The target is ferrous iron transport protein A from Burkholderiales.

Target sequence: MRPEVSVPVTLDDALLRQPLQVDGIDVTGAPPEWATWLSDIGFVPGERVMLLHRAAMGGDPLVARIGLSTFALRRAEAACIQVSVPAGA

Starting nanobody binder, numbered sequentially along the chain: QVQLVESGGGLVQAGGSLRLSCAASGFTSSILITHWYRQAPGKEREWVAAISDDGGDPHYADSVKGRFTISRDNAKNTVYLQMNSLKPEDTAVYYCNVAAIDDYGDDEDYWGQGTQVTVSA

Backbone model:
Amino acid sequence: MRPEVSVPVTLDDALLRQPLQVDGIDVTGAPPEWATWLSDIGFVPGERVMLLHRAAMGGDPLVARIGLSTFALRRAEAACIQVSVPAGA
Amino acid sequence: QVQLVESGGGLVQAGGSLRLSCAASGFTSSILITHWYRQAPGKEREWVAAISDDGGDPHYADSVKGRFTISRDNAKNTVYLQMNSLKPEDTAVYYCNVAAIDDYGDDEDYWGQGTQVTVSA
């Protein structure tokens, strides 16, 4: 693998049923209050996350599991959630 | 056997209201989300609204926001779409769609047969 600047995959880009972890929230280009809201419902660094479902016809809204909870999100909200593949996944 | 049964469609004058129902039965899986879609003649099917299994996460297409309300009665395993201030452009076949996950973690996706809504001028 060549060294390049790594851009984390967002939850909006995730494959269905792929085990992921939250790296952080980036609200650049989104309402800044979404950072607090997404963190409050469980999207915090280190938390396990998985995309479970995308609506037909564009994949919006989608459903994610975060910890023990399940939430429906719009794609714009999911695009703020930075994710990576956990070690050992 | 899994069934989704839509009902409540019909003919209504512009400005009127209808309530659609999507009754789900035969699921052994965990329901994640229920959607309503619609398809007008000669157009692609479009998403209208969605509600999560717990009923706390409703979402709407911009074209219906403020006029339509999605809700869930978990005791009846039924999702409703209350449609107010109907316009002729709301005329379409409305489809219920349920996404679920079975006990083995496999995705399941079910569609109802559709119910016709016709809004006259």
């Amino acid at each position: 693998m060549r060294p390049e600047v790594s851009v984390p995959v967002t939850l909006d880009d995730a494959l269905l049923r792929q085990p992921l972890q939250v790296d952080g929230i980036d609200v650049t280009g989104a309402p800044p209050e979404w950072a607090t809201w997404l963190s409050d419902i469980g999207f915090v660094p280190g938390e396990r996350v998985m995309l479970l479902h995308r609506a037909a016809m564009g994949g919006d809204p989608l459903v994610a599991r975060i910890g023990l909870s399940t939430f429906a999100l719009r794609r714009a909200e999911a695009a703020c959630i930075q994710v990576s593949v956990p070690a050992g996944a | 056997q899994v069934q989704l049964v839509e009902s409540g469609g019909g003919l209504v004058q512009a400005g009127g209201s209808l309530r659609l129902s999507c009754a789900a039965s035969g699921f052994t899986s965990s329901i994640l989300i229920t959607h309503w879609y619609r398809q007008a003649p000669g157009k692609e099917r479009e998403w209208v609204a969605a509600i999560s299994d717990d009923g706390g996460d409703p979402h709407y297409a911009d074209s219906v926001k403020g006029r339509f309300t999605i809700s869930r009665d978990n005791a009846k395993n039924t999702v409703y779409l209350q449609m107010n201030s109907l316009k002729p452009e709301d005329t379409a076949v409305y489809y219920c769609n349920v996404a679920a996950i079975d006990d083995y973690g496999d995705d399941e996706d079910y569609w109802g047969q559709g119910t016709q809504v016709t809004v006259s001028a």

All structures and binding effects here are computed predictions, and none has been tested by experiment.

## Mutant 1

Does p.Ile33Val raise binding?

Result: It doesn't; predicted binding drops sharply. The binder's Ile33, in CDR1, rests against the target's His53 and Val63. Valine is one carbon shorter, and the mutant cannot be placed reliably on the target. The starting interface may be too fragile to absorb even a small loss of packing. The starting design remains the parent sequence.

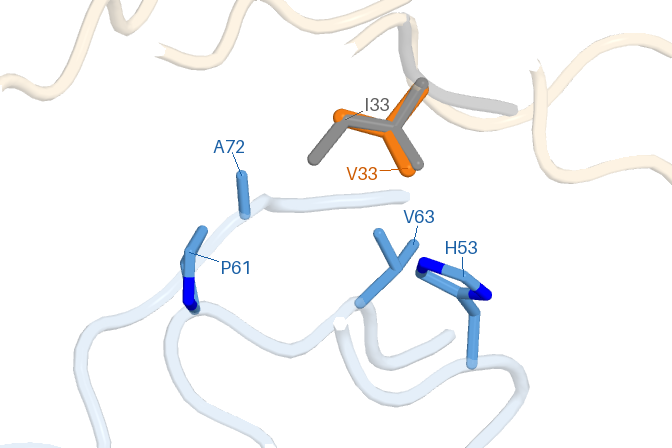
Overlay of p.Ile33Val on the parent pose near target His53 and Val63, with the old side chain gray, the new one orange and target residues blue. Here and below, any dashes link polar atoms that lie close in one sampled model; only those that persist from model to model count as bonds in the text.

## Mutant 2

What does p.Asp57Tyr + p.Ala99Tyr do to binding?

Result: It weakens predicted binding. In the binder, Asp57 of CDR2 hydrogen-bonds to the backbone of target Ala72, and Ala99 of CDR3 lies against target His53. With tyrosine at both positions, no dependable pose emerges. Either large ring might crowd a close contact, but their effects cannot be separated. Neither is kept.

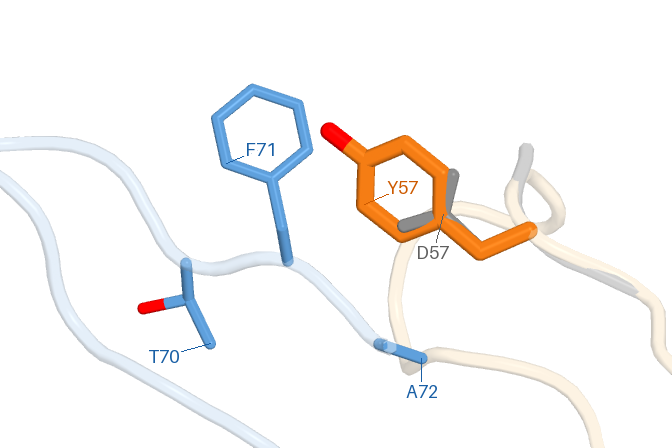
Overlay of p.Asp57Tyr on the parent pose, beside target Thr70, Phe71 and Ala72.

## Mutant 3

What's the binding verdict on p.Leu32Asn + p.Asp57Gln?

Result: Unfavorable, with much weaker binding predicted. The binder's Leu32, in CDR1, makes a hydrophobic contact with target Leu52, a poor partner for polar asparagine. Glutamine lengthens and neutralizes the side chain that bonds to target Ala72. Either change could explain why the modeled complex becomes uncertain. The parent sequence stays.

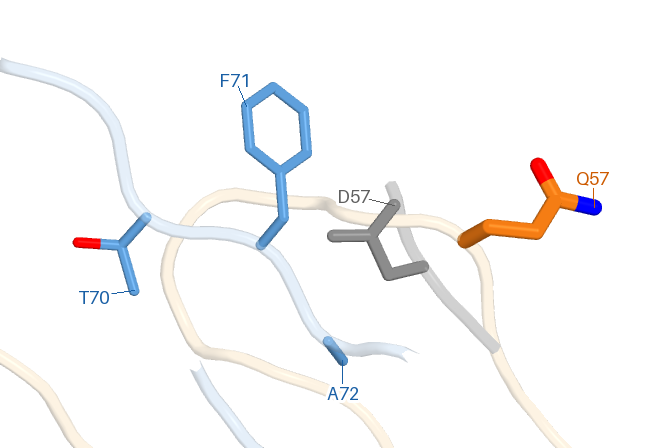
Overlay of p.Asp57Gln on the parent pose, near target Phe71 and Ala72.

## Mutant 4

Will the target be bound less tightly after p.Ile33Leu + p.Asp57Thr?

Result: Yes, far less tightly, by prediction. Leucine keeps the size of binder Ile33 but branches differently against target His53 and Val63, while threonine may not reproduce Asp57's bond to the target backbone. With no trustworthy pose, these explanations remain guesses. Both substitutions are dropped.

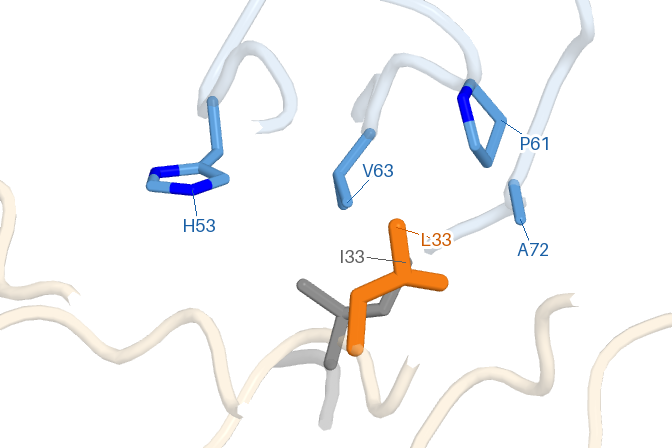
The p.Ile33Leu substitution among target His53, Pro61, Val63 and Ala72.

## Mutant 5

How would you describe the impact of p.Leu32Thr + p.Ile33Val on binding?

Result: Strongly negative, according to the prediction. Both CDR1 side chains shrink where the binder covers target Leu52, His53 and Val63, and the mutant finds no convincing placement. Since p.Ile33Val alone is already very costly in this parent sequence, threonine's share is unknown. Neither carries forward.

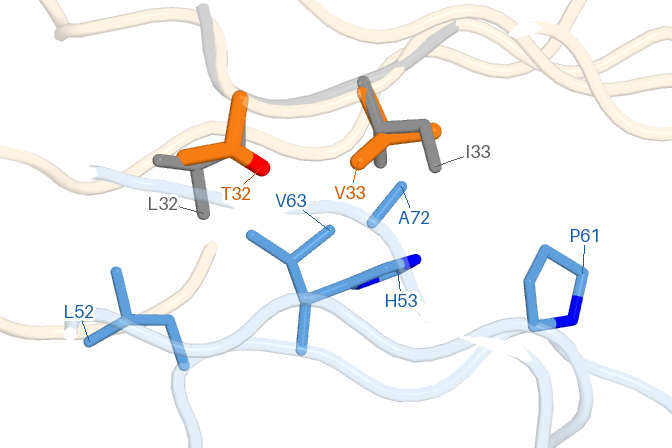
Overlay of p.Leu32Thr + p.Ile33Val on the parent pose, facing target Leu52, His53 and Val63.

## Mutant 6

Does p.Ile33Met + p.His35Ser raise binding?

Result: It doesn't; it lowers predicted binding. The binder's His35, in CDR1, hydrogen-bonds to target His53 and sits against Ala55 and Pro61. Serine is probably too small to do both jobs, and methionine swaps Ile33's compact shape for a flexible chain. The pose is unresolved, leaving the cause open. The parent sequence is unchanged.

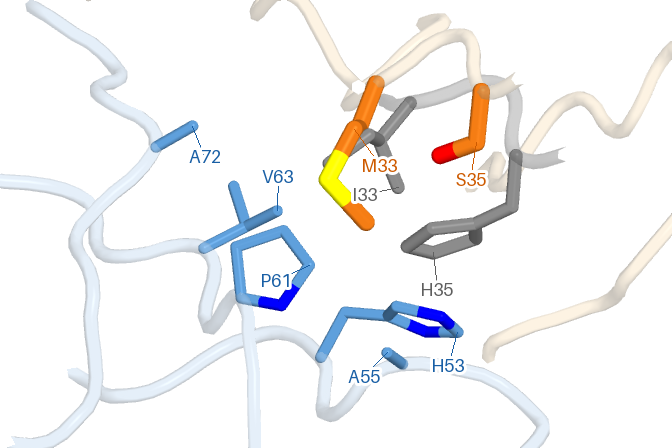
The p.Ile33Met + p.His35Ser pair near target His53, Ala55, Pro61 and Val63.

## Mutant 7

What does p.Tyr104Asp + p.Asp107Glu do to binding?

Result: It strengthens predicted binding. Both positions lie in the binder's CDR3. Tyr104 has no lasting contact, whereas Asp104 grazes target Arg17. Position 107 gives up its salt bridge to Arg17, and the longer glutamate instead hydrogen-bonds to and leans on target His53. The binder's framework Arg45 also loses contact with target Met57.

Better coverage of His53, or more negative charge near Arg17, may outweigh these losses, although neither substitution is tested alone. This mutant becomes the parent sequence.

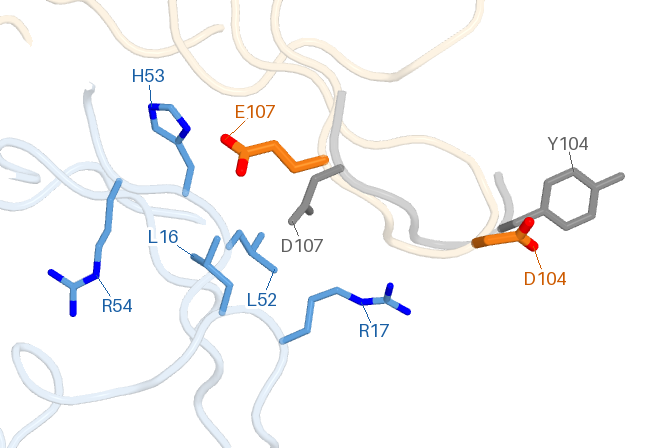
The p.Tyr104Asp + p.Asp107Glu pair with target Arg17, Leu52 and His53.

## Mutant 8

What's the binding verdict on p.Ser52Asp + p.Asp57Ile?

Result: Favorable, with stronger binding expected. The hydrogen bond to the backbone of target Ala72 changes hands within CDR2. The binder's Ser52 only skims Ala72, but Asp52 both bonds to it and packs against it, as Asp57 does in the parent sequence. Ile57 now brushes target Trp37 and Phe71, and binder Asp54 gains a hydrogen bond to the backbone of target Thr70.

Exposed backbone along a strand offers good partners for short polar side chains, so the pair plausibly seats CDR2 better on this one. Both substitutions join the parent sequence.

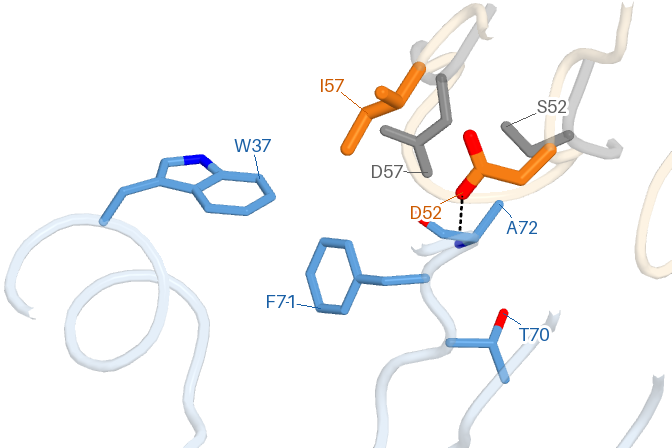
The p.Ser52Asp + p.Asp57Ile pair beside target Trp37, Thr70, Phe71 and Ala72.

## Mutant 9

Will the target be bound less tightly after p.Leu32His + p.Gly55Trp?

Result: Yes, much less tightly in the model. Histidine brings a polar ring to the binder's hydrophobic contact with target Leu52. Tryptophan replaces CDR2's Gly55, which lies just within reach of target Thr70, and could crowd or distort the loop. No reliable complex is available to distinguish these possibilities. Both are discarded.

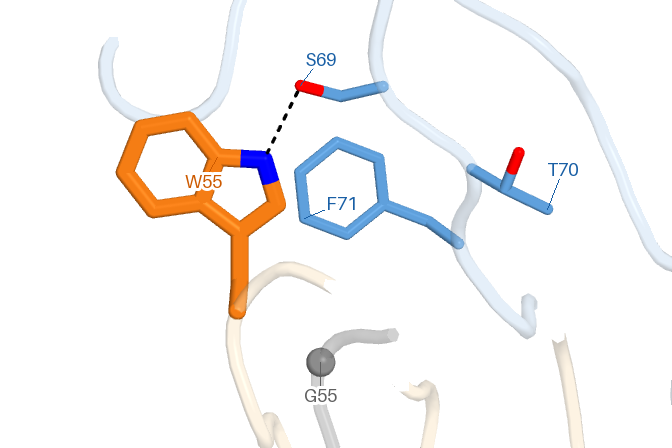
The p.Gly55Trp substitution next to target Ser69, Thr70 and Phe71.

## Mutant 10

How would you describe the impact of p.Ile33Val + p.Asp54Ala on binding?

Result: Negligible, as far as the prediction shows. The binder's Val33 keeps the contacts with target His53 and Val63, while Ala54 loses the backbone hydrogen bond to target Thr70 and retains only a glancing touch. That bond therefore looks dispensable, unless the two changes offset each other.

The valine that is so costly in mutant 1 is tolerated here, perhaps because the revised CDR2 and CDR3 steady the complex. With no gain, the parent sequence stands.

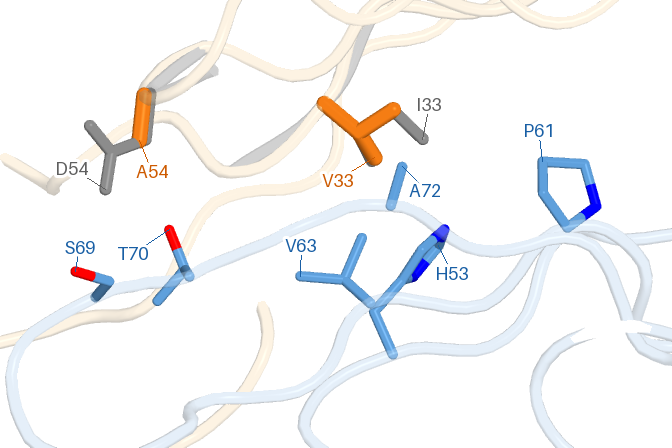
The p.Ile33Val + p.Asp54Ala pair with target His53, Val63 and Thr70.

## Mutant 11

Does p.His35Thr + p.Glu107Thr raise binding?

Result: It doesn't; modeled binding falls steeply. Both original binder residues hydrogen-bond to and pack against target His53. Thr35 makes no stable contact, also giving up target Ala55 and Pro61, while Thr107 bonds to the backbone of target Leu52 instead. Binder Ile33 shifts from His53 to target Ala72, and binder Tyr37 stops packing against target Ala56.

A new bond from binder Asp109 to His53 apparently cannot make up for the dismantled cluster. The mutant is set aside.

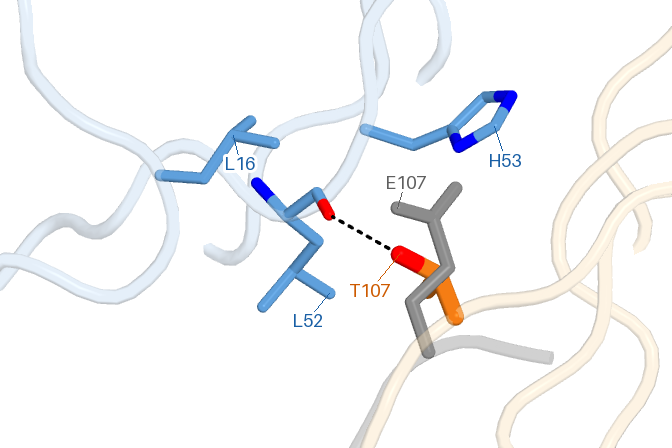
The p.Glu107Thr substitution near target Leu16, Leu52 and His53.

## Mutant 12

What does p.Leu32Ile do to binding?

Result: Nothing notable; predicted binding holds steady. The binder's Leu32 contacts target Leu52, whereas Ile32 settles against target His53 and Val63. An equally large hydrophobic side chain seems able to trade one part of this patch for another. The parent sequence keeps leucine.

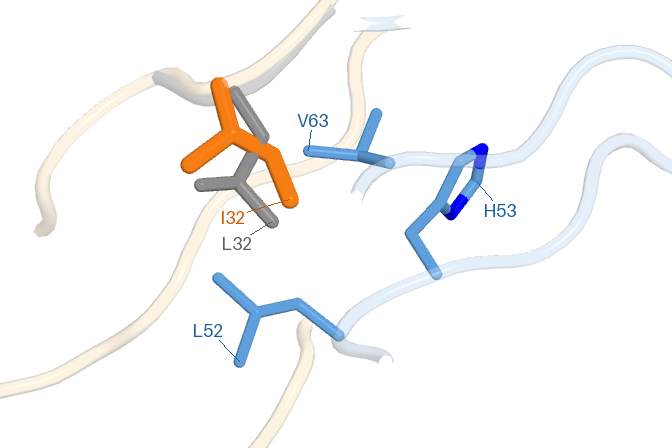
The p.Leu32Ile substitution facing target Leu52, His53 and Val63.

## Mutant 13

What's the binding verdict on p.Ile57Leu?

Result: Unfavorable, as weaker binding is predicted. The binder's Ile57 lightly touches target Trp37 and Phe71, but Leu57 holds no consistent contact. Isoleucine branches closer to the backbone, which may help position it near these rings, though such faint contacts hardly explain the loss. Ile57 stays.

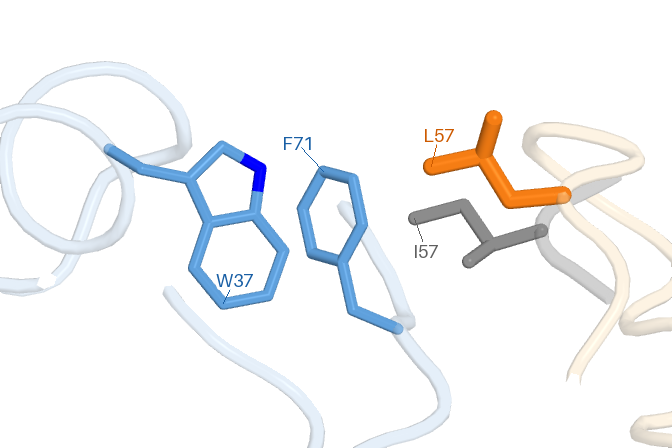
The p.Ile57Leu substitution beside target Trp37 and Phe71.

## Mutant 14

Will the target be bound less tightly after p.Leu32Pro + p.Asp104Met?

Result: Yes, a large loss is predicted. Proline shortens the binder side chain facing target Leu52 and constrains the CDR1 backbone. Methionine removes a negative charge near target Arg17. Either might contribute, but the mutant's placement is too uncertain to tell. Neither is retained.

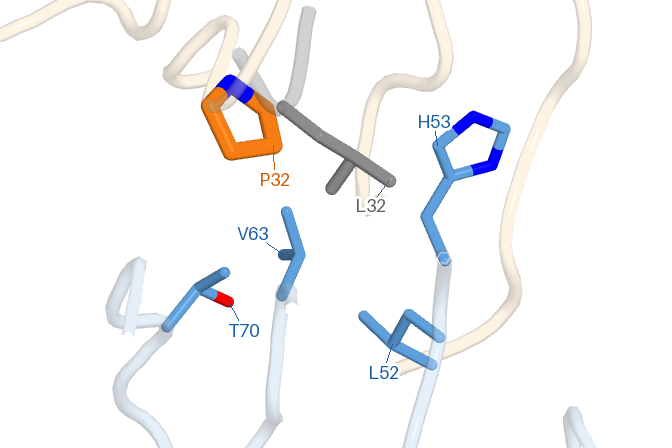
The p.Leu32Pro substitution near target Leu52, His53 and Val63.

## Mutant 15

How would you describe the impact of p.Gly105Asn on binding?

Result: Positive, the model suggests. The binder's Gly105, in CDR3, can offer only a backbone hydrogen bond to target Arg17. Asn105 replaces that bond with packing against Arg17 and adds a hydrogen bond to target Arg65. The gain belongs to this single substitution and probably comes from engaging both arginines, since an amide oxygen readily accepts their hydrogen bonds. This is the new parent sequence.

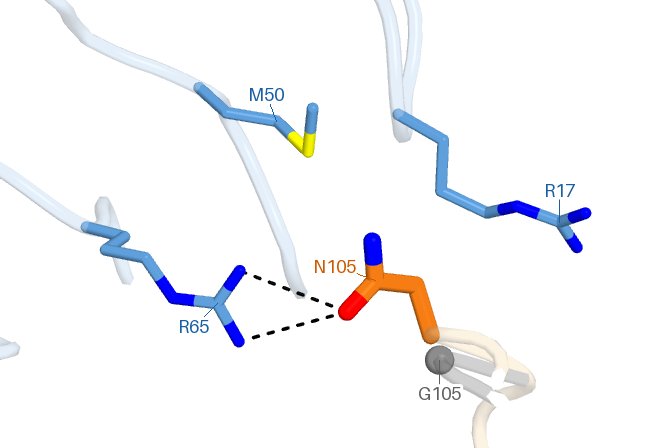
The p.Gly105Asn substitution with target Arg17, Met50 and Arg65.

## Mutant 16

Does p.Leu32Val + p.Asp106Leu raise binding?

Result: It doesn't; it greatly lowers predicted binding. The binder's Leu32 now spans target Leu52 and Val63, but the shorter valine reaches only Val63. In CDR3, Leu106 still lies against target Arg17 but cannot form Asp106's salt bridge. Binder Lys65 also approaches target Arg74, bringing two positive charges together. Lost packing and poorer electrostatics may both contribute. The parent sequence remains.

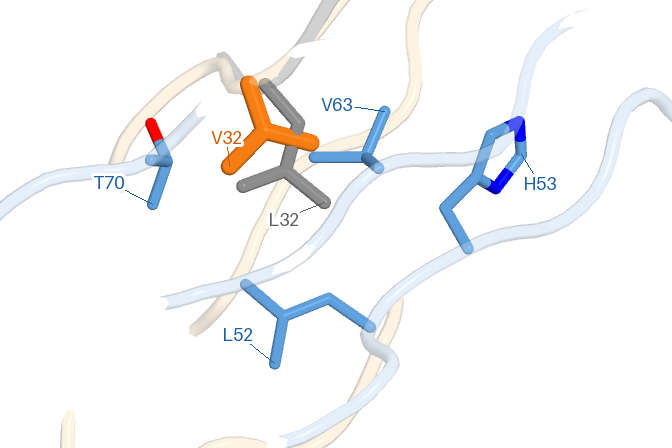
The p.Leu32Val substitution beside target Leu52, His53 and Val63.

## Mutant 17

What does p.Asn105Asp + p.Glu107Phe do to binding?

Result: It weakens binding in the prediction. The binder's Asp105 forms a salt bridge with target Arg65 and a backbone hydrogen bond to target Arg17, but loses Asn105's packing there. Phe107 covers target Leu52 and His53 without Glu107's hydrogen bond to His53. Binder Asp52 also loses contact with target Phe71. The attractive new contacts apparently do not repay these losses, and neither substitution is adopted.

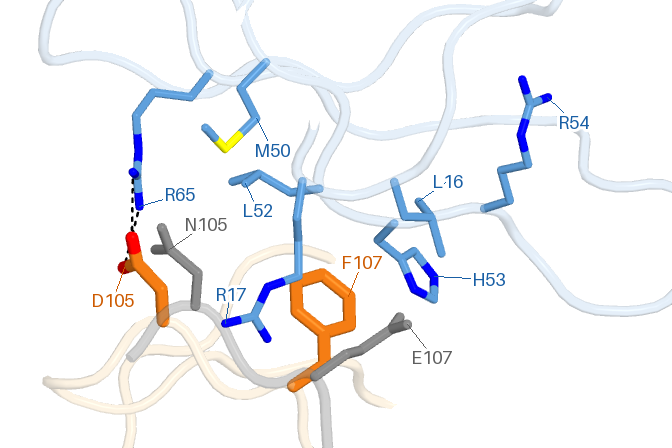
The p.Asn105Asp + p.Glu107Phe pair with target Arg17, Leu52, His53 and Arg65.

## Mutant 18

What's the binding verdict on p.Leu32Asn + p.Asp104Tyr?

Result: Unfavorable, with far weaker binding expected. Asparagine puts a polar group where binder Leu32 meets target Leu52 and Val63, and restoring Tyr104 removes the acid near target Arg17. No credible pose results. Asn32 also appears in mutant 3, which casts suspicion on it without isolating its effect. Both substitutions are left out.

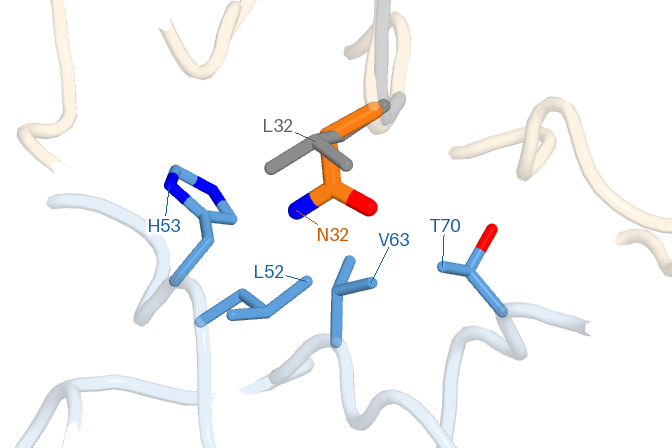
Overlay of p.Leu32Asn on the parent pose, near target Leu52, His53 and Val63.

## What does this target want from a binder?

The best design is mutant 15, carrying p.Ser52Asp + p.Asp57Ile + p.Tyr104Asp + p.Gly105Asn + p.Asp107Glu. It is predicted to bind far better than the starting design, with moderate confidence in the modeled interface.

Final sequence: QVQLVESGGGLVQAGGSLRLSCAASGFTSSILITHWYRQAPGKEREWVAAIDDDGGIPHYADSVKGRFTISRDNAKNTVYLQMNSLKPEDTAVYYCNVAAIDDDNDEEDYWGQGTQVTVSA

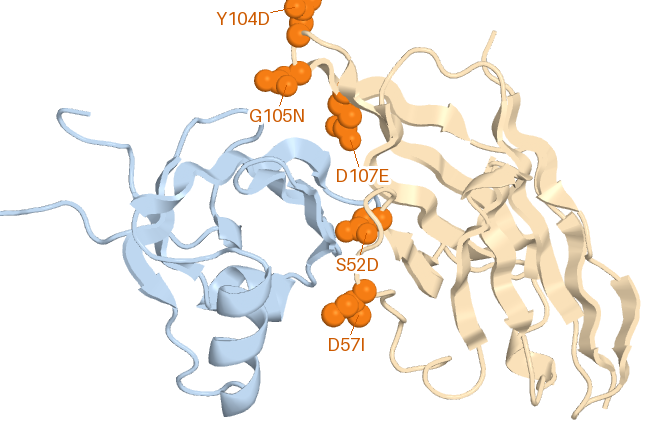
The final complex, with the target pale blue, the binder pale orange and side chains that differ from the start as orange spheres.

The predictions favor branched hydrophobic side chains over target Leu52, His53 and Val63: leucine or isoleucine at binder position 32, and isoleucine at 33, where valine's effect depends on context. Binder His35 and Glu107 supply hydrogen bonds to target His53, with Ala99 and Ile101 packing nearby.

Along target Thr70 to Arg74, the models favor binder Asp52 and His59 bonding to the Ala72 backbone, with isoleucine rather than leucine at 57. Target Arg17 and Arg65 suit the polar, acidic stretch of binder Asp104, Asn105 and Asp106. The binder's framework Tyr37 and Trp47, never varied, cover target Ala56, Met57, Pro61 and Arg74.

The predictions disfavor smaller or polar residues at binder position 32, bulky rings at 55 and 99, and giving up the His53 hydrogen bonds or the Arg17 salt bridge from Asp106. These cautions come from paired substitutions, so they are less certain than the computed preferences for Asn105 and Ile57.